# Designing a nanobody against HypC

Our target is HypC from Mycobacteriaceae, a small protein that helps hydrogenases mature. The site is mostly strands and loops, with hydrophobic side chains lying among histidines and charged residues.

Here is the target sequence: MCLGIPGQVVHMLEGYGDQLALVDVAGEHRKVNVGMLPEETFAPGDWVIIHMGFVVEKTDKAGADAAMEGLELMGRGRDIELSP

And here is the starting nanobody: QVKLQESGGGLVQPGESLTLSCAVSVRITDNMVLGWYRQAPGKQREMVASIVDDDSIVYLDSVKGRFTVSRDNTKNTVKLQMNSLKPEDTAIYYCNAVLEYDLDLPSYWGQGTQVTVSS

Folding the sequences together gives this model.
């Protein structure tokens, strides 16, 4: 099981059937696919875990902080690769 | 090509207020995500607030209830009202715009304005 990258939903992109979201990941904007969780809804402010360009889990601030701490311990923060 | 220019930063005492303003060189539309980020020395840049429209606003948890983001499409400006300022709010504040009508989602940044809250 890979560690996920935490992000916060900024805005759902229009015109794609609610499958793409703009997500803030550590101060960078990313286009992320939410289609793996078709029964979830996503709104601005929601916390998510991202793996390989897809949201794999909806979480909260505490879960996002724990995920970020895990990535920093593993990848030394500065040089973390955001894709497998 | 979008240019962003921040103003309104300065040195204040704890508990005081500041209003940051950002002039946007193009007409603001609902296809733009506008917002404020900040970066303190030795820390990662973090999103402080973002706005698309009145129903799509996100705040950093530590500033909720103290900061208010707004936009004025007729004046092409984005504002951040910062109330009850604390020393931990000290940072360079950056205005940001993301153009959602472009498939590449281009992102534009201002040069930043310093906010210092004395301790």

Numbering runs sequentially along each chain, without an antibody scheme. Every structure and change in binding we discuss is a computed prediction, and none has been observed experimentally. Each variant is built from the best design so far, our working design, and compared with it.

## CDR3 and the target's H11 and H29

We begin with N96D, E100W, L105S and S107A, all in CDR3. The binder's E100 hydrogen-bonds to target H11 and packs against H11 and L13. Its L105 rests on target L13 and K31, while N96 and S107 graze target H29.

Computed binding is about unchanged, so we keep the starting design. The variant has no reliable pose, and we cannot tell whether these substitutions are harmless or cancel out.

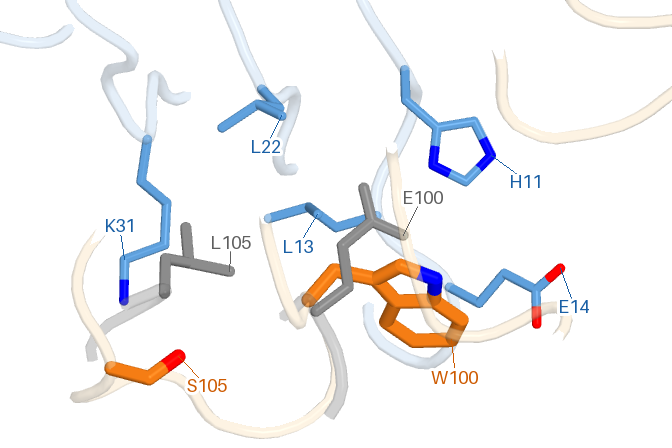
E100W and L105S near target H11, L13 and K31, with old side chains in gray, new ones in orange and target residues in blue. Here and below, any dashes link polar atoms that lie close in one sampled model; the text goes by what most predictions agree on, which may be fewer bonds.

Next we combine D53S, Y101A, L103E and S107H. Neither D53, in CDR2, nor Y101 makes steady contact. The backbone of L103 hydrogen-bonds to target K31, and S107 brushes target H29.

This variant comes out behind in the prediction, with an uncertain pose. A glutamate near a lysine may sound attractive, but it brings no evident benefit in this combination.

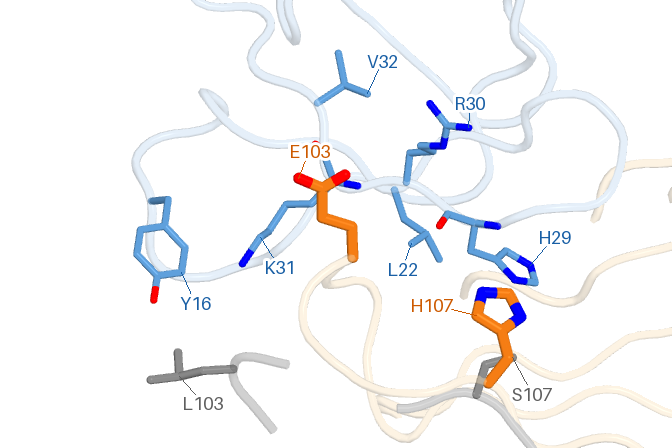
L103E and S107H beside target H29, R30 and K31.

Now consider V98A alone. This CDR3 valine packs against target H29.

Predicted binding is weaker. We have no trustworthy pose, but alanine lacks valine's two methyl branches and probably covers less of the histidine ring.

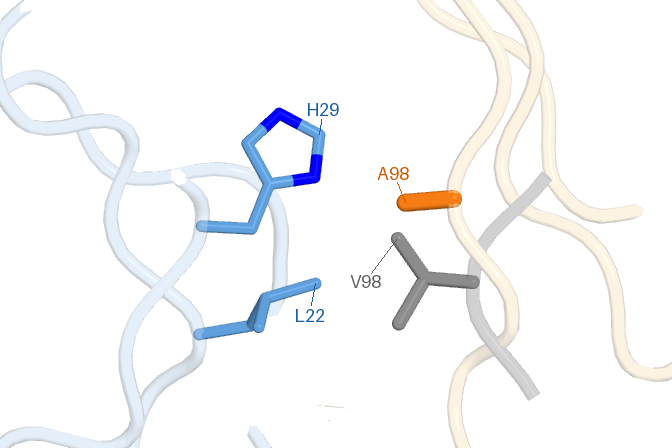
V98A with target L22 and H29.

## CDR2 and CDR3 across the target's strands

S50M puts a long, hydrophobic side chain in CDR2, where serine only just reaches target V10.

Computed binding goes down, and the placement is unclear. Perhaps methionine is too large, or perhaps the serine hydroxyl matters.

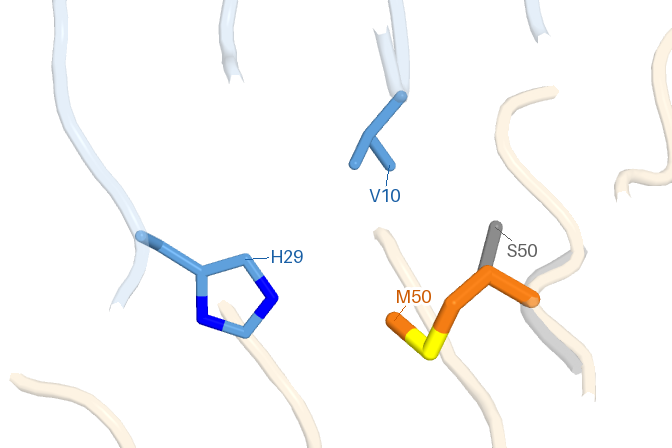
S50M near target V10 and H29.

The next variant carries V58F, N96T, L103I and S107G. The binder's V58, in CDR2, sits against target P44 and G45. N96 and S107 skim target H29, and L103 makes its backbone bond to target K31.

The variant is predicted to bind more weakly and has no dependable pose. A phenyl ring could crowd the proline and glycine, although any of the CDR3 substitutions could also be responsible.

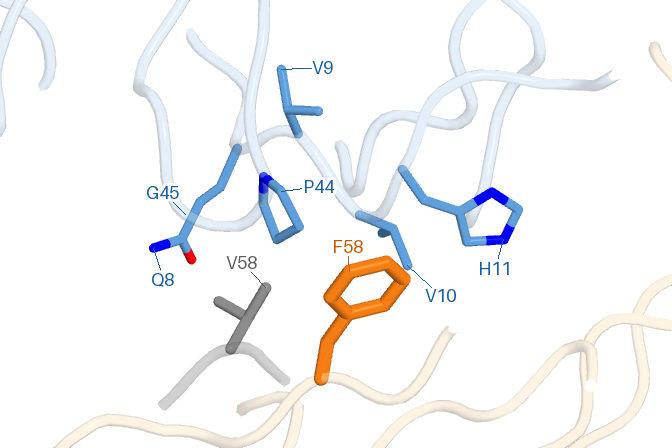
V58F beside target V10, P44 and G45.

We return to the serine beside target V10 with S50A, which simply removes the hydroxyl.

Predicted binding is weaker, again without a clear pose. Both a larger and a smaller nonpolar residue fall behind here, suggesting that the hydroxyl is useful, perhaps in shaping the nanobody itself.

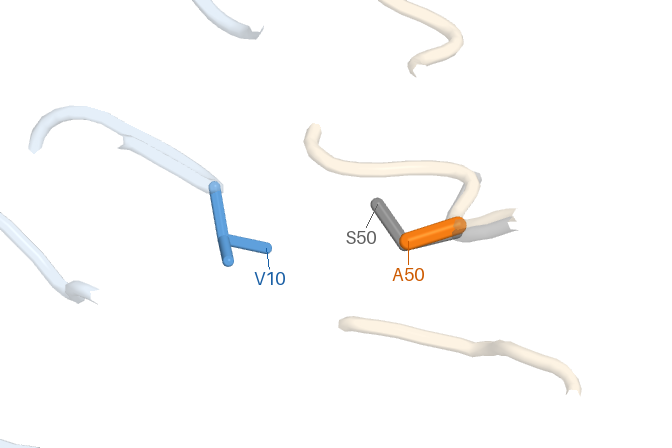
S50A next to target V10.

Then come S56R, L103I, L105M and S107R. The binder's S56 lightly touches target H11 and P44, and S107 grazes H29. Its two leucines meet target K31, with L105 also covering L13.

Computed binding goes down, and the model cannot place the variant with confidence. The added arginines might be unwelcome near target R30 and K31, but that is a guess.

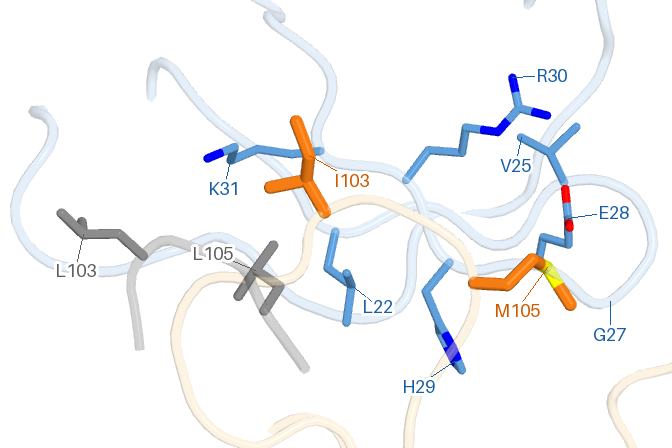
L103I and L105M near target L22, H29 and K31.

## CDR1, CDR2 and CDR3 together

Take V33A, V52P, L103G and S107W. V33, in CDR1, packs on target L22, and V52, in CDR2, on target H11. L103 supplies the backbone bond to target K31, and S107 lies at the edge of target H29.

This combination comes out behind in the prediction, its pose unresolved. Alanine offers less packing surface, and proline and glycine alter backbone flexibility, so several causes are plausible.

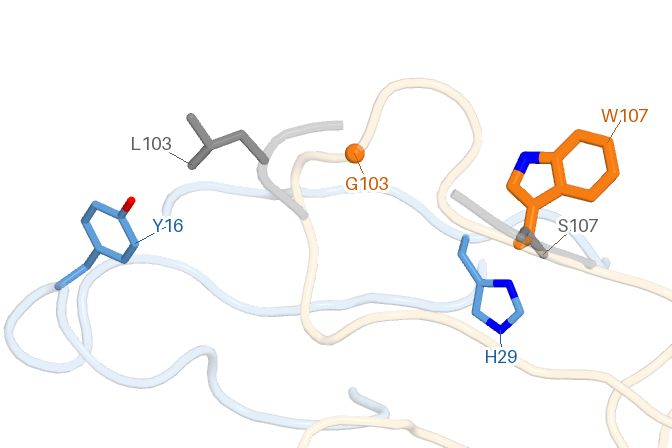
S107W and L103G with target Y16 and H29.

V52I adds a single carbon to the valine that lies against target H11.

The variant is predicted to bind more weakly. Without a firm pose, we can only infer that this position is particular about side-chain shape.

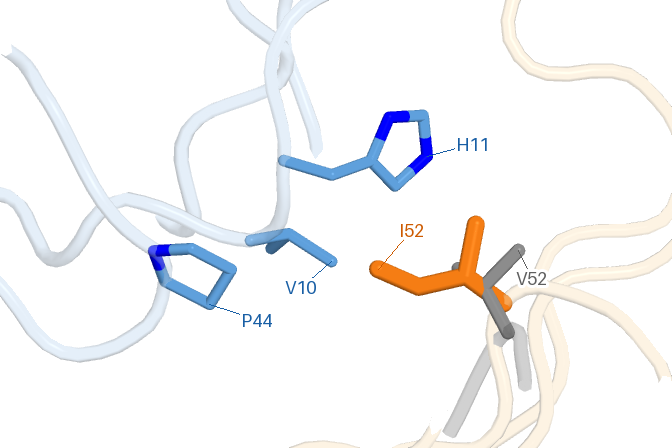
V52I among target V10, H11 and P44.

Now we make V33I, V58I, Y101R and L103S. The valines pack on target L22 and on P44 and G45, respectively. Y101 has no steady partner, and L103 bonds through its backbone to target K31.

Computed binding goes up by a large margin, and this becomes the working design. I58 keeps the contact with target P44 and G45, while I33 only brushes target V10, L22 and H29. R101 has no steady partner either, and S103 just grazes target K31.

The framework contacts shift too. The binder's Y37 leaves target H29 and packs on D24, and its M47 loses target V10. Its Q44 now packs on target M68 and hydrogen-bonds to E72. The gain may come from reseating the whole nanobody, and we cannot credit any one substitution.

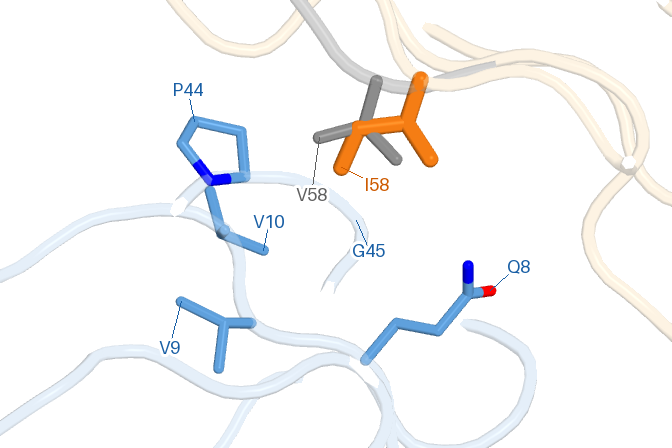
V58I with target V10, P44 and G45.

## Residues at the margins of the interface

L34I changes a CDR1 residue that makes no steady contact with the target.

Predicted binding is stronger, and we carry it forward. I34 has no steady contact either, and the binder's E100 loses packing against target L22. The contacts do not explain the gain, though isoleucine might support the loop differently from within.

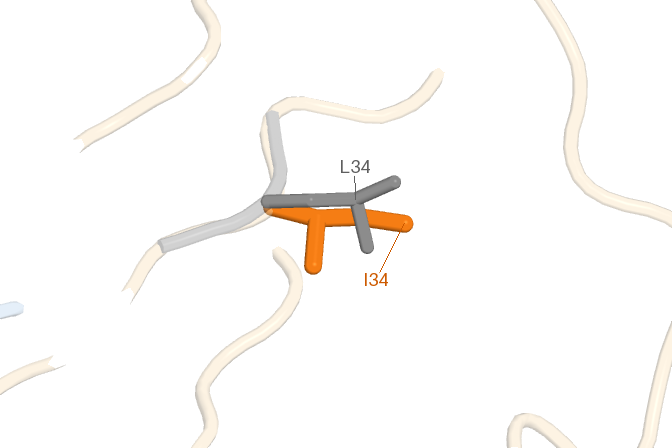
L34I, with no target residue close enough to be drawn.

N96S shortens a side chain at the base of CDR3, which now lightly touches target G27 and H29.

This variant comes out ahead in the prediction and becomes the working design. S96 grazes only target G27, and the binder's I33 now packs on H29. Target H11 loses its hydrogen bond to the binder's E100 but gains bonds to D102 and the backbone of R101. The binder's L105 stops packing on target L22 and H29. A smaller residue at the base probably lets the loop settle differently.

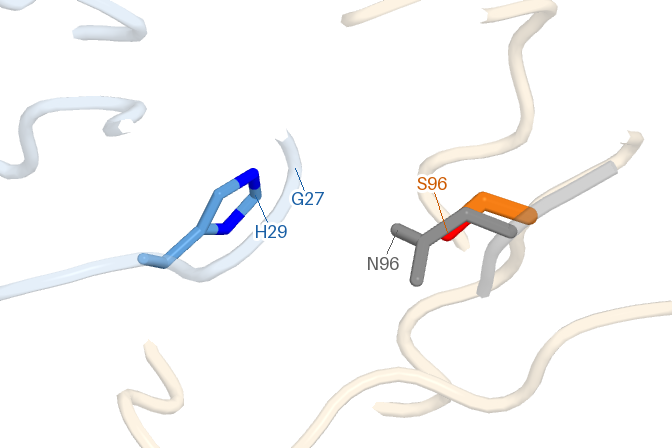
N96S beside target G27 and H29.

## CDR3, CDR2 and the target's loops

Next are D102L, S103L, L105G and S107F. In the working design, D102 hydrogen-bonds to target H11 and packs on L13. S107 hydrogen-bonds to target E28 and the backbone of G27. S103 skims target L22 and H29, and L105 skims E28.

Computed binding goes down sharply, with no reliable pose. Leucine and phenylalanine side chains cannot form the hydrogen bonds of D102 and S107, which is a likely contributor.

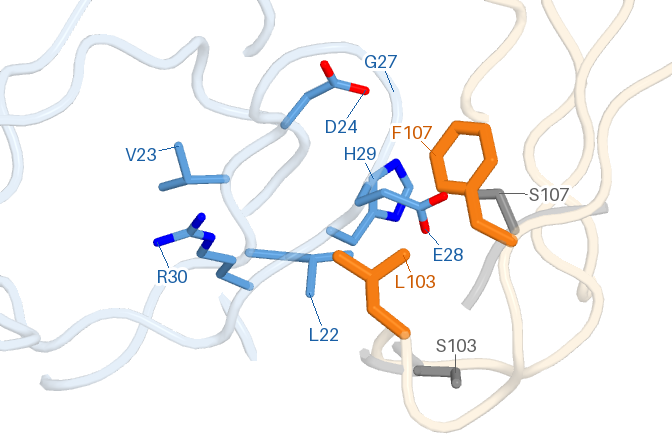
S107F and S103L near target L22, G27, E28 and H29.

Another variant combines I33V, I58V, R101A and S107E. I33 rests on target H29, and I58 on target P44 and G45. R101 packs on target H11 and bonds to it through the backbone, while S107 holds target G27 and E28.

Predicted binding is far weaker, and the pose is in doubt. Three side chains shrink, and a glutamate arrives where it could repel target E28. We cannot separate those effects.

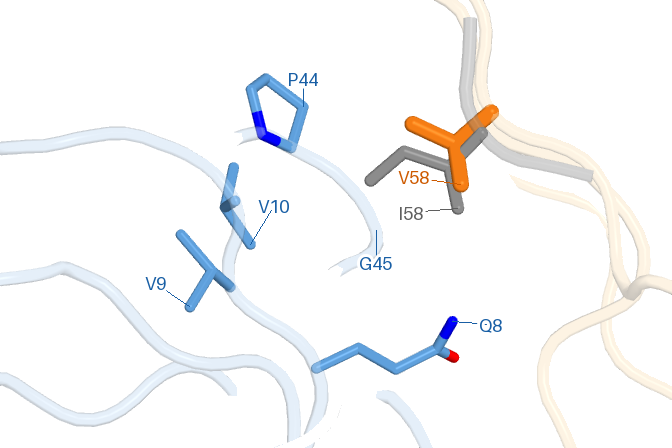
I58V near target V10, P44 and G45.

Consider I58V with S103V, D104L and S107N. I58 covers target P44 and G45, and S103 brushes target L22 and H29. D104 lies against target R30 and K31, and S107 bonds to target G27 and E28.

The variant comes out far behind in the prediction, without a settled pose. Leucine removes a negative charge beside two basic residues, and asparagine, though polar, may not reproduce serine's geometry.

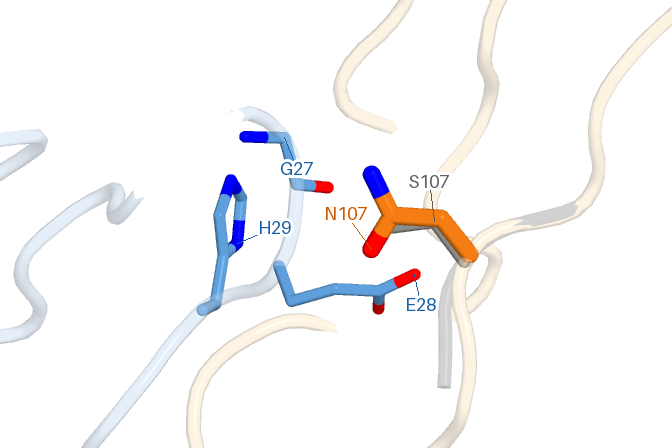
S107N with target G27, E28 and H29.

We turn to V52L, S96L, D102K and P106S. V52 now packs on target V10, and D102 engages target H11 and L13. S96 and P106 lightly touch target G27 and E28, respectively.

This variant is predicted to bind much more weakly, and its placement is uncertain. Lysine reverses the charge beside target H11, and the leucines add bulk where valine and serine have fared better alone. Either could contribute.

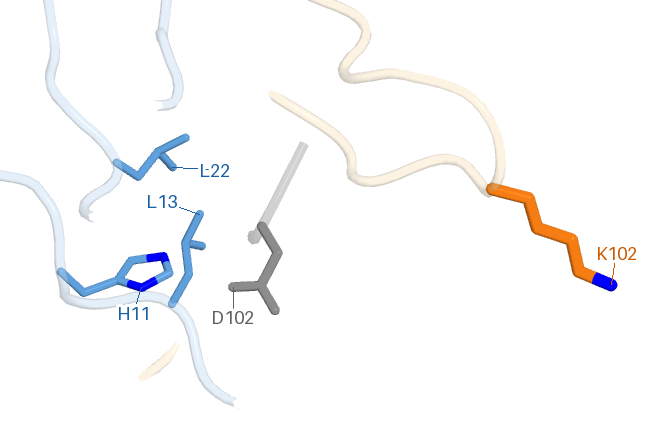
D102K among target H11, L13 and L22.

## What this target wants

The best design overall carries V33I, L34I, V58I, N96S, Y101R and L103S. It has a confidently modelled interface and is predicted to bind far more tightly than the start.

Here is its sequence: QVKLQESGGGLVQPGESLTLSCAVSVRITDNMIIGWYRQAPGKQREMVASIVDDDSIIYLDSVKGRFTVSRDNTKNTVKLQMNSLKPEDTAIYYCSAVLERDSDLPSYWGQGTQVTVSS

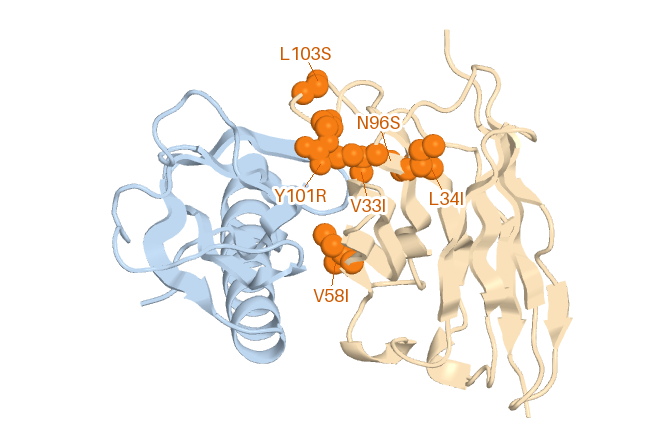
The whole complex, with the target in pale blue, the binder in pale orange and side chains that differ from the start as orange spheres.

The predictions favor modest, branched hydrophobic residues for packing: the binder's I33 and V98 on target H29, V52 on target V10, and I58 on target P44 and G45. In the framework, Y37 hydrogen-bonds to target D24, R45 to the backbone of A26, and W109 to E28. M47 and Q44 pack on target D24 and M68, respectively. These framework residues are never varied here.

In CDR3, the predictions favor polar partners: R101 and D102 at target H11, an acidic D104 beside target R30 and K31, and a small S107 bonding to target G27 and E28. Those preferences rest on contacts and combined substitutions. Single substitutions give firmer support to the binder's I34, S50, V52, S96 and V98.

The predictions argue against trimming V98, enlarging V52 or making S50 nonpolar. Less certainly, they disfavor giving up the hydrogen bonds that D102 and S107 make in this design.